The target is an ArsR family transcriptional regulator from an unclassified alphaproteobacterium. The site combines helical surface, a stretch of β-strand and neighbouring loops, and the binder is a nanobody.

Target sequence: MEIKSAAASLTALGHEGRLVVYRRLVRAGPAGLAAGVLAREVGLAPNTLSASLKVLVHAGLVTSRRDGRSVVYAAAFDHMATLIAYLVENCCLEAIALPSCIVAEGMS

Starting nanobody: QVQLQESGGGVVGPGGSLRLACAFSGRTSNVVQDAWFRQTPGEERDFVAAILRKTGLTSYGDFVEGRFTITRDNAKNTVNLQMNFLKPEDTADYYCAAYERTTPYEDDLYWGQGTQVTVSS

Predicted structure:
């Protein structure tokens, strides 16, 4: 991962509203959520959610897929794993590798 | 395109174990994640387990409660679900799924045909 990509990801997450959206998608796991369900669960108007999702998708933190007539959003767990690995690279704790299940352990 | 085939379903008593397998064929180079879902009639599919292909990181649905284990065999191009301590509420059709990254922003989701697991008292 390049520093530019990592900075973009951190910038996208550095907003309370976007962080709430991202964390709810993490809890949904790979199944993800349709935009309507997500808006209701996080308490956001549809246009506010759409703006947040565009930023998160452009940063690579969220992916979309079509499911019939619905668009479903899910956290890109592969991107998050790469971002965490980048942030801790060359730390003295790297010789004691981070848990491979860090995303799964953080889901409660 | 990727093709998926599940196997290993069957009938088992409560507390029993089953091992499901999903064989992948065709084009798999852009698949980033494998998963298992389950579905009961009239319900939406529930997430069971997933594994990232690059890192091997796993995740599980809350109802799993440590009873199931997802693993991937790269040599056989298969993903497995070991299911232990099965309960009647685990009765469902189990589907494997593949997430193909088609653009930097989008995935396509491919499904197998399903395998039935029945836990009877």
């Amino acid at each position: 991962m390049e520093i530019k990509s990592a900075a973009a990801s951190l910038t996208a997450l550095g907003h309370e509203g976007r962080l709430v959206v991202y964390r709810r998608l993490v809890r949904a796991g790979p199944a993800g959520l349709a935009a309507g369900v997500l808006a209701r669960e996080v308490g956001l108007a549809p246009n506010t959610l759409s703006a947040s999702l565009k930023v998160l998708v452009h940063a690579g933190l969220v992916t979309s897929r079509r499911d019939g007539r619905s668009v479903v959003y899910a956290a890109a767990f592969d991107h998050m794993a790469t971002l965490i690995a980048y942030l801790v690279e060359n730390c003295c704790l790297e010789a004691i590798a981070l848990p491979s299940c860090i995303v799964a352990e953080g889901m409660s | 395109q990727v093709q998926l085939q599940e196997s290993g379903g069957g009938v088992v008593g409560p507390g029993g174990s089953l091992r499901l397998a999903c064989a992948f064929s065709g084009r798999t180079s852009n698949v980033v994640q494998d998963a298992w879902f389950r579905q009961t009639p009239g319900e939406e599919r529930d997430f069971v387990a997933a594994i990232l292909r690059k890192t091997g990181l796993t995740s599980y649905g809350d109802f799993v409660e440590g009873r199931f284990t997802i693993t991937r065999d790269n040599a056989k191009n298969t993903v497995n679900l070991q299911m232990n301590f099965l309960k009647p509420e685990d009765t469902a059709d189990y589907y494997c799924a593949a997430y193909e990254r088609t653009t930097p922003y989008e995935d396509d989701l491919y499904w197998g045909q399903g395998t039935q697991v029945t836990v009877s008292s």

All structures and outcomes here are computed predictions, plausible but untested by experiment. Numbering is sequential along each chain, with no antibody scheme. Substitutions are always in the binder, and target residues are identified as such.

## Trial 1: position 107

p.Asp107Gly removes a CDR3 side chain that lies against target Thr63 and hydrogen-bonds to it. Predicted binding is improved, and this becomes the current lead. The backbone hydrogen bond to target Ser64 survives, while the nanobody shifts to bring its Ala35 and Phe37 against target Pro30. Glycine may free the loop to settle differently.

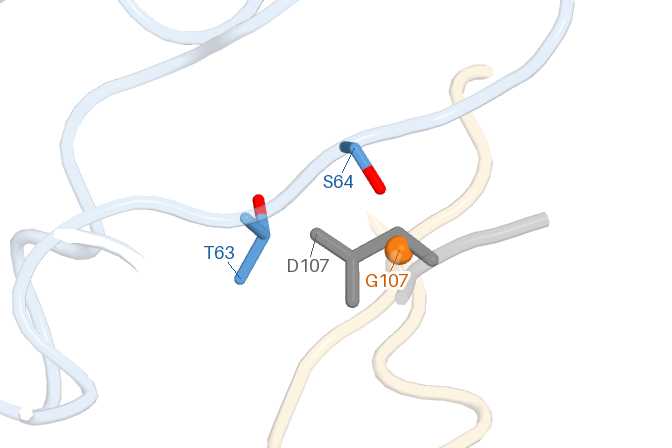
p.Asp107Gly beside target Thr63 and Ser64, with the old side chain gray, the new residue orange and target residues blue. Dashes in these pictures mark polar contacts in a single prediction; the description keeps to bonds found in a majority of the models.

## Trial 2: position 52

In CDR2, p.Leu52Ile alters a leucine resting on target Phe77 and Asp78. The modelled interaction gets much weaker. Isoleucine keeps both partners and adds target Ala81, so the contacts do not explain the drop; its β-branch may fit poorly.

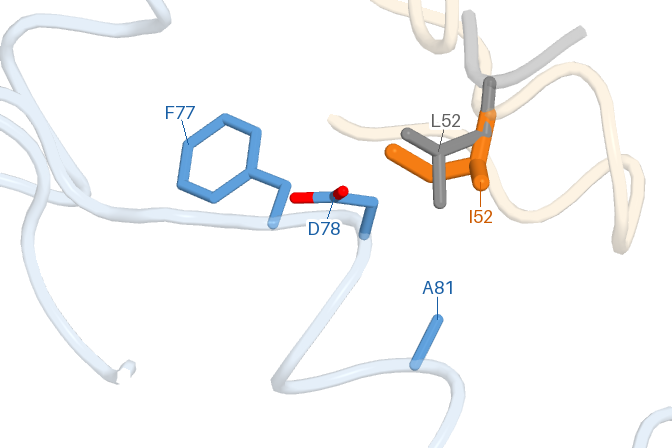
p.Leu52Ile with target Phe77, Asp78 and Ala81.

## Trial 3: positions 57 and 59

p.Leu57Trp + p.Ser59Tyr enlarges CDR2 residues that only graze target Ala81 and Phe77, respectively. The pair outperforms the current lead in silico and is carried forward. Trp57 covers target Ala81 and Ile84, and Tyr59 meets target Val26, Gly29 and Phe77. The rings probably bury more of this hydrophobic surface, though their contributions cannot be separated.

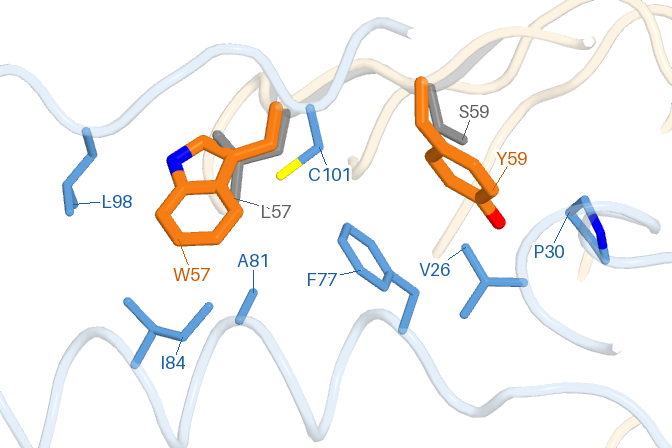
p.Leu57Trp + p.Ser59Tyr among target residues including Val26, Phe77, Ala81 and Ile84.

## Trial 4: positions 32, 52, 101 and 104

p.Val32Thr + p.Leu52Phe + p.Arg101Asp + p.Pro104Leu spans all three CDRs. Val32, Leu52 and Arg101 surround target Asp78, the arginine forming a salt bridge, while Pro104 brushes target Thr63. Predicted binding is sharply reduced, and no reliable complex emerges. Charge repulsion is plausible, but any of the substitutions could contribute.

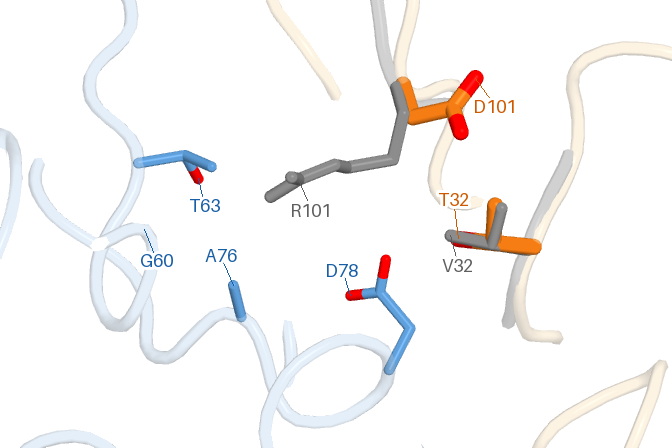
p.Arg101Asp + p.Val32Thr laid onto the earlier pose, near target Thr63 and Asp78.

## Trial 5: positions 55 and 107

p.Thr55Met + p.Gly107Glu replaces a CDR2 threonine with no stable partner and the glycine backbone-bonded to target Ser64. The pair is predicted to be neutral and is not kept. Met55 reaches target Ala81, and Glu107 adds a hydrogen bond to target Thr63 and a salt bridge to target Arg65. The pose shifts, however, and contacts lost by binder Ala35 and Phe47 may offset these gains.

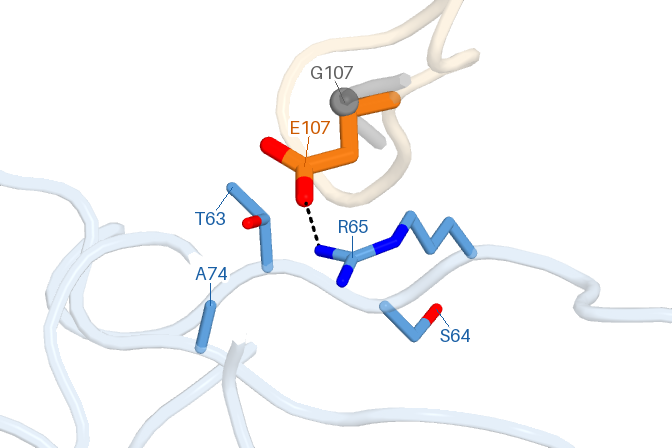
p.Gly107Glu with target Thr63, Ser64, Arg65 and Ala74.

## Trial 6: positions 52 and 57

p.Leu52Arg + p.Trp57Leu changes the leucine on target Phe77 and Asp78 and the tryptophan on target Ala81 and Ile84. The variant underperforms badly in silico and cannot be placed with confidence. A charge beside target Phe77 and the loss of the indole could both be costly.

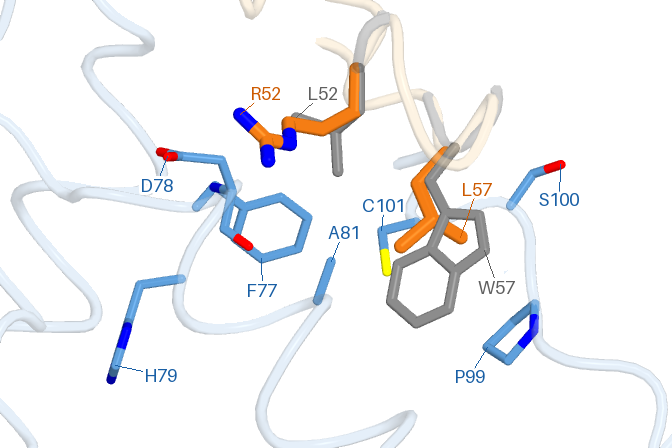
p.Leu52Arg + p.Trp57Leu laid onto the earlier pose, near target Phe77, Asp78 and Ala81.

## Trial 7: position 55

p.Thr55Met now comes alone, at a threonine lacking any steady target contact. Predicted binding is essentially unchanged, so the current lead stands. Methionine touches target Ala81 and Ala85, perhaps too superficially to repay the ordering of a flexible side chain.

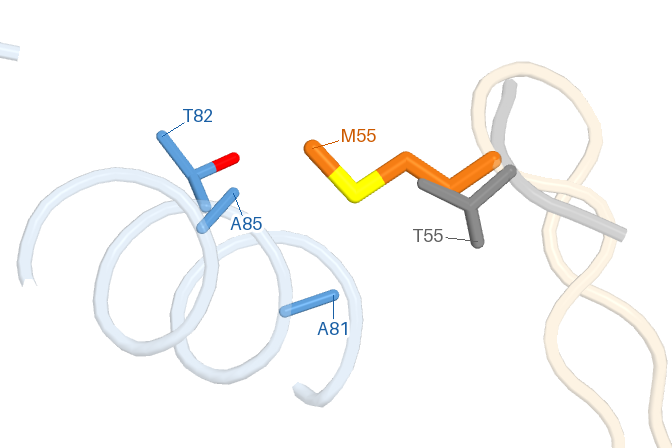
p.Thr55Met with target Ala81, Thr82 and Ala85.

## Trial 8: position 52

p.Leu52Phe puts a ring where leucine meets target Phe77 and Asp78. It is predicted to be strongly deleterious, leaving no dependable pose. The space probably cannot take a rigid, bulkier group, and this substitution alone could account for trial 4.

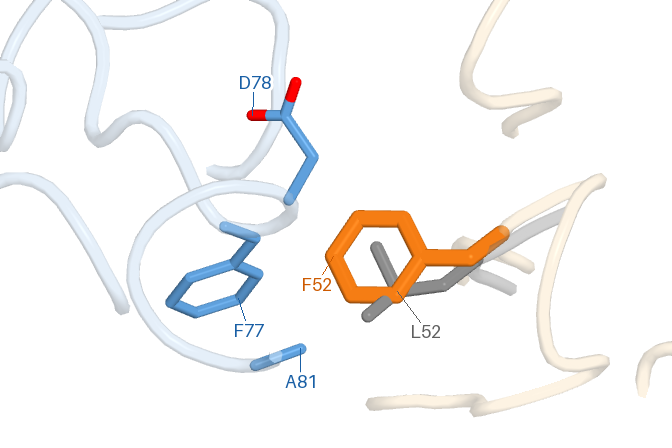
p.Leu52Phe with target Phe77, Asp78 and Ala81.

## Trial 9: positions 57, 59, 99 and 102

Next is p.Trp57Phe + p.Tyr59Ser + p.Tyr99Phe + p.Thr102Pro. Trp57 and Tyr59 cover the patch around target Phe77 and Ala81, Tyr99 touches target Pro30 and hydrogen-bonds to target Thr63, and Thr102 has no regular partner. The modelled interaction gets far weaker. With no trustworthy pose, I can only suspect lost aromatic packing, the missing Tyr99 hydroxyl or a proline-constrained CDR3.

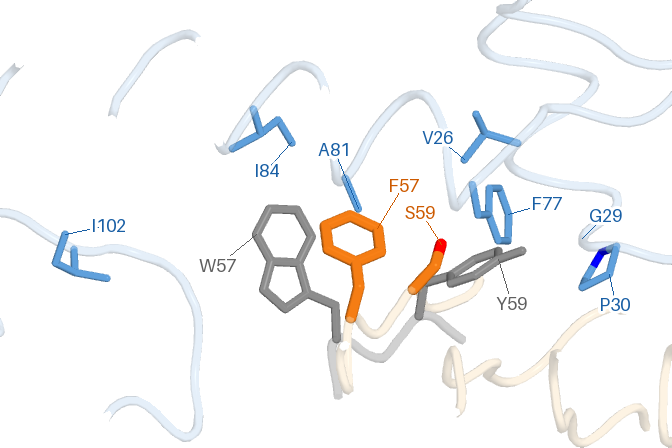
p.Trp57Phe + p.Tyr59Ser near target Val26, Phe77, Ala81 and Ile84.

## Trial 10: positions 32 and 105

p.Val32Ala + p.Tyr105Ile trims a CDR1 valine touching target Asp78 and a CDR3 tyrosine lying on target Val57 and His58. In silico the variant roughly matches the current lead, which stays. Ala32 retains its contact, and Ile105 keeps target Val57 while losing target His58. Hydrophobic contact may suffice here, although a new hydrogen bond from binder Gln33 to target Asp78 could be compensating.

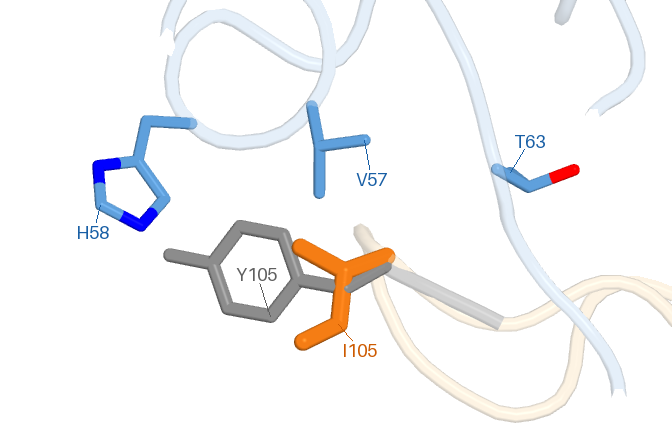
p.Tyr105Ile with target Val57, His58 and Thr63.

## Trial 11: positions 32 and 52

p.Val32Asn + p.Leu52Met changes residues that both touch target Asp78, the leucine also meeting target Phe77. Predicted binding is reduced. Met52 keeps those partners and Asn32 hydrogen-bonds to the aspartate, but binder Gln33 and Arg101 lose packing. The new bond apparently does not make up for disturbing the neighbours.

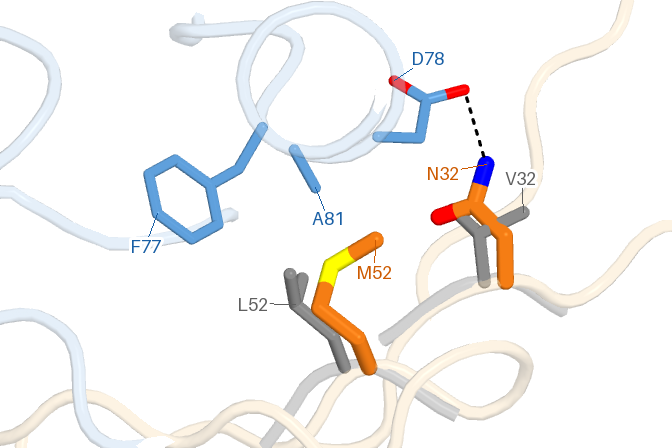
p.Leu52Met + p.Val32Asn with target Phe77, Asp78 and Ala81.

## Trial 12: positions 35, 57, 59 and 109

p.Ala35Gly + p.Trp57Tyr + p.Tyr59Phe + p.Leu109Ile alters Ala35 and Leu109, both against the target's Pro30 loop, and the CDR2 rings over target Phe77, Ala81 and Ile84. The set is predicted to be highly deleterious, with no convincing docked arrangement. Each change is conservative, but small mismatches of shape may add up.

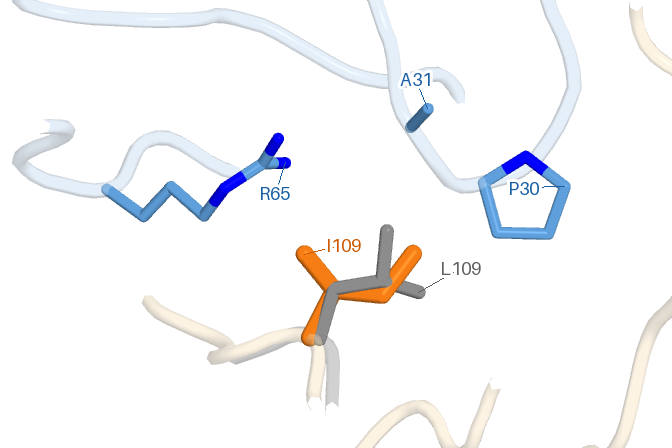
p.Leu109Ile with target Pro30, Ala31 and Arg65.

## Trial 13: positions 101 and 109

p.Arg101Tyr + p.Leu109Met replaces the arginine paired with target Asp78 and the leucine on target Pro30 and Ala31. Predicted binding falls steeply, and the nanobody's placement becomes uncertain. Tyrosine cannot form the salt bridge, a likely cause, though the methionine is not ruled out.

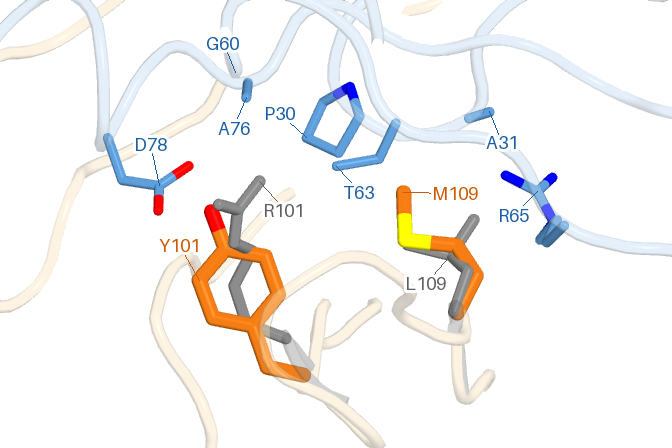
p.Arg101Tyr + p.Leu109Met laid onto the earlier pose, near target Pro30, Ala31, Thr63 and Asp78.

## Trial 14: positions 33, 55, 107 and 109

Here the substitutions are p.Gln33Met + p.Thr55Met + p.Gly107Glu + p.Leu109Val. Gln33 and Leu109 touch target Pro30, Thr55 has no lasting contact, and Gly107 pairs through its backbone with target Ser64. The modelled interaction gets stronger, and all four pass into the current lead.

In a shifted pose, Met33 sits on target Pro30 and Met55 on target Ala81. Glu107 hydrogen-bonds to target Thr63 and forms a salt bridge with target Arg65, which Val109 also touches. Since the changes at 55 and 107 are neutral in trial 5, the gain probably needs Met33, Val109 or both, perhaps in cooperation with the glutamate.

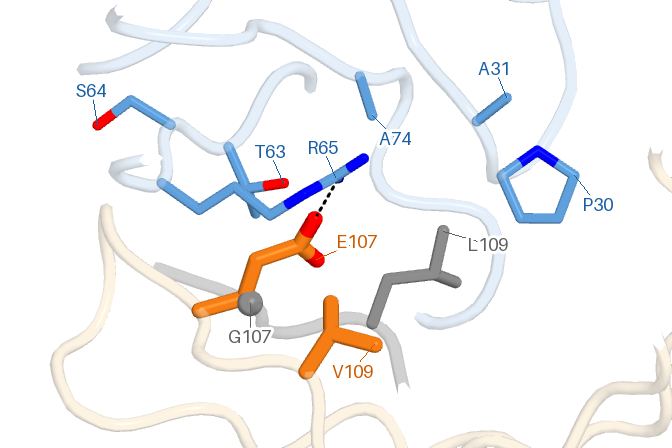
p.Gly107Glu + p.Leu109Val near target Pro30, Thr63, Ser64 and Arg65.

## Trial 15: positions 55, 57, 59 and 107

p.Met55Gly + p.Trp57Phe + p.Tyr59Ser + p.Glu107Val shrinks the CDR2 residues covering target Phe77, Ala81 and Ile84, and removes the charge facing target Arg65. This variant underperforms by a wide margin in silico. All three CDR2 positions disengage, while Val107 keeps the backbone bond but cannot make the salt bridge. Both losses probably count.

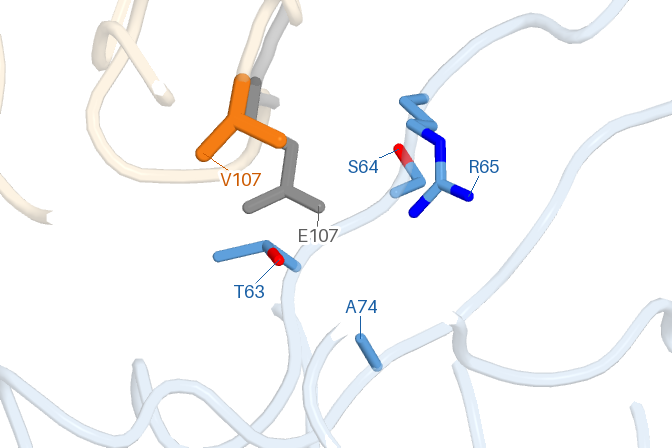
p.Glu107Val with target Thr63, Ser64, Arg65 and Ala74.

## Trial 16: positions 57 and 105

p.Trp57Val + p.Tyr105Ile removes the indole from target Ala81, Ile84 and Ile102, and the phenol from target Val57 and His58. The pair is predicted to be deleterious. The binder's new valine only skims target Ala81, and Ile105 again loses target His58. Because Ile105 is tolerated in trial 10, the missing tryptophan is the likelier cause.

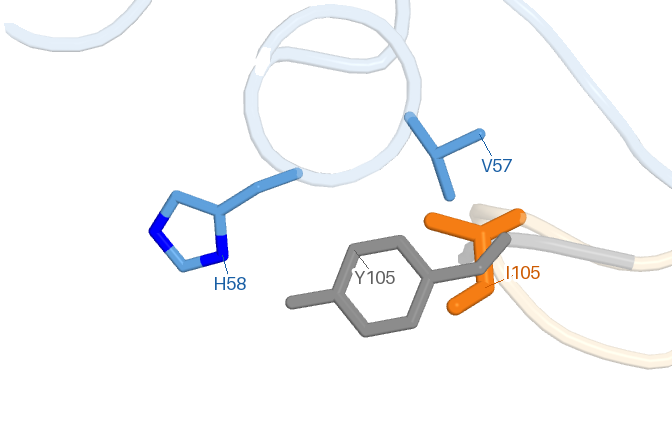
p.Tyr105Ile with target Val57 and His58.

## Trial 17: positions 57 and 105

p.Trp57Leu + p.Tyr105Val replaces the same rings, which lie around target Ile84 and His58, respectively. The modelled interaction weakens. Leu57 makes only glancing contact with target Ala81 and Val103, and Val105 holds target Val57 but not His58. These smaller side chains seem to lack the necessary reach.

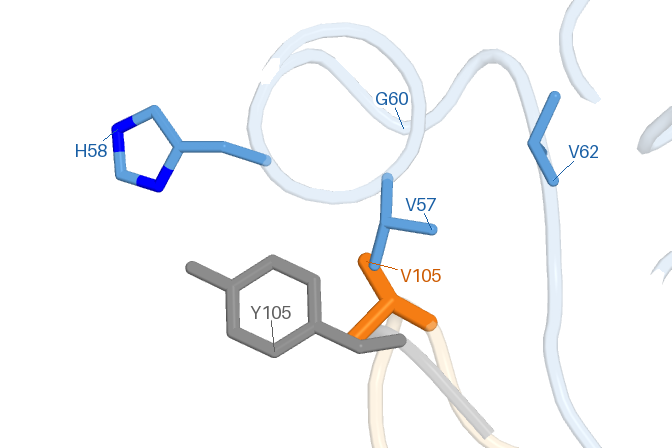
p.Tyr105Val with target Val57, His58, Gly60 and Val62.

## Trial 18: positions 57 and 99

p.Trp57Ile + p.Tyr99Gly changes the tryptophan on target Ala81, Ile84 and Ile102, and a tyrosine that rests on target Pro30 and hydrogen-bonds to its backbone. Predicted binding is greatly reduced, with no well-defined pose. Stripping rings from separate parts of the interface may leave too little to anchor it.

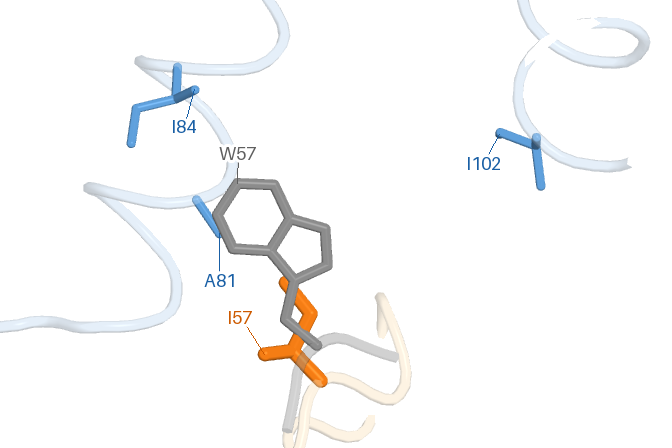
p.Trp57Ile with target Ala81, Ile84 and Ile102.

## Trial 19: position 105

p.Tyr105Thr puts a small polar residue in place of the ring on target Val57 and His58. It underperforms the current lead heavily in silico. Threonine keeps target Val57 and the backbone bond to target Ser64, just as isoleucine does, so contacts alone do not explain the difference. Its hydroxyl may suit this nonpolar spot poorly.

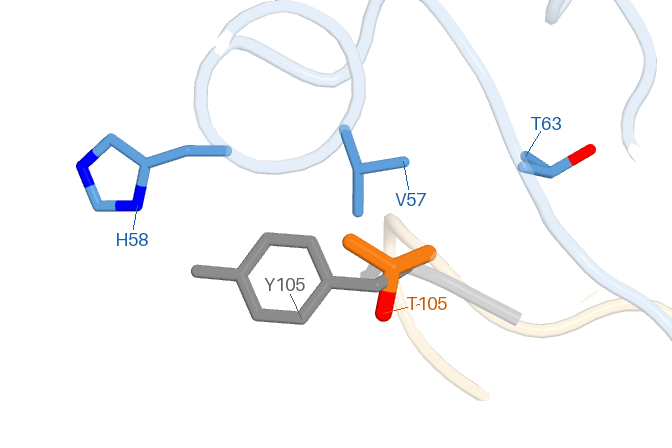
p.Tyr105Thr with target Val57, His58 and Thr63.

## What the predictions favor

The best design comes from trial 14 and carries p.Gln33Met + p.Thr55Met + p.Leu57Trp + p.Ser59Tyr + p.Asp107Glu + p.Leu109Val. It far outperforms the starting nanobody in silico, with a confidently modelled interface.

Final sequence: QVQLQESGGGVVGPGGSLRLACAFSGRTSNVVMDAWFRQTPGEERDFVAAILRKMGWTYYGDFVEGRFTITRDNAKNTVNLQMNFLKPEDTADYYCAAYERTTPYEEDVYWGQGTQVTVSS

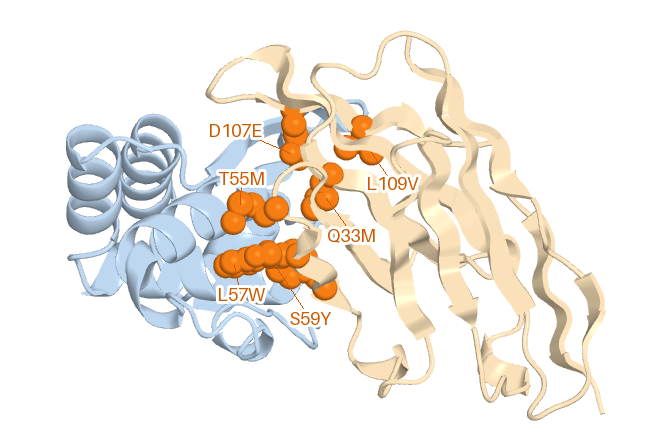
The final complex, with the target pale blue, the binder pale orange and side chains that differ from the start as orange spheres.

Over target Phe77, Ala81 and Ile84, the predictions favor leucine at binder position 52 and large aromatics, tryptophan and tyrosine, at 57 and 59. Around target Pro30 they favor a largely nonpolar cradle of binder Met33, Phe37, Phe47 and Tyr99.

Along the target strand, binder positions 105 and 107 supply backbone hydrogen bonds to target Ser64. Position 105 appears to want a sizeable hydrophobic side chain, tyrosine or possibly isoleucine. The favored charges are complementary, binder Arg101 against target Asp78 and binder Glu107 against target Arg65, although neither is tested alone and the glutamate accompanies a gain only alongside Met33 and Val109. Methionine at binder position 55 looks optional.

The models argue against reshaping binder Leu52, shrinking the CDR2 aromatics, removing the positive charge at 101 or placing a small polar residue at 105.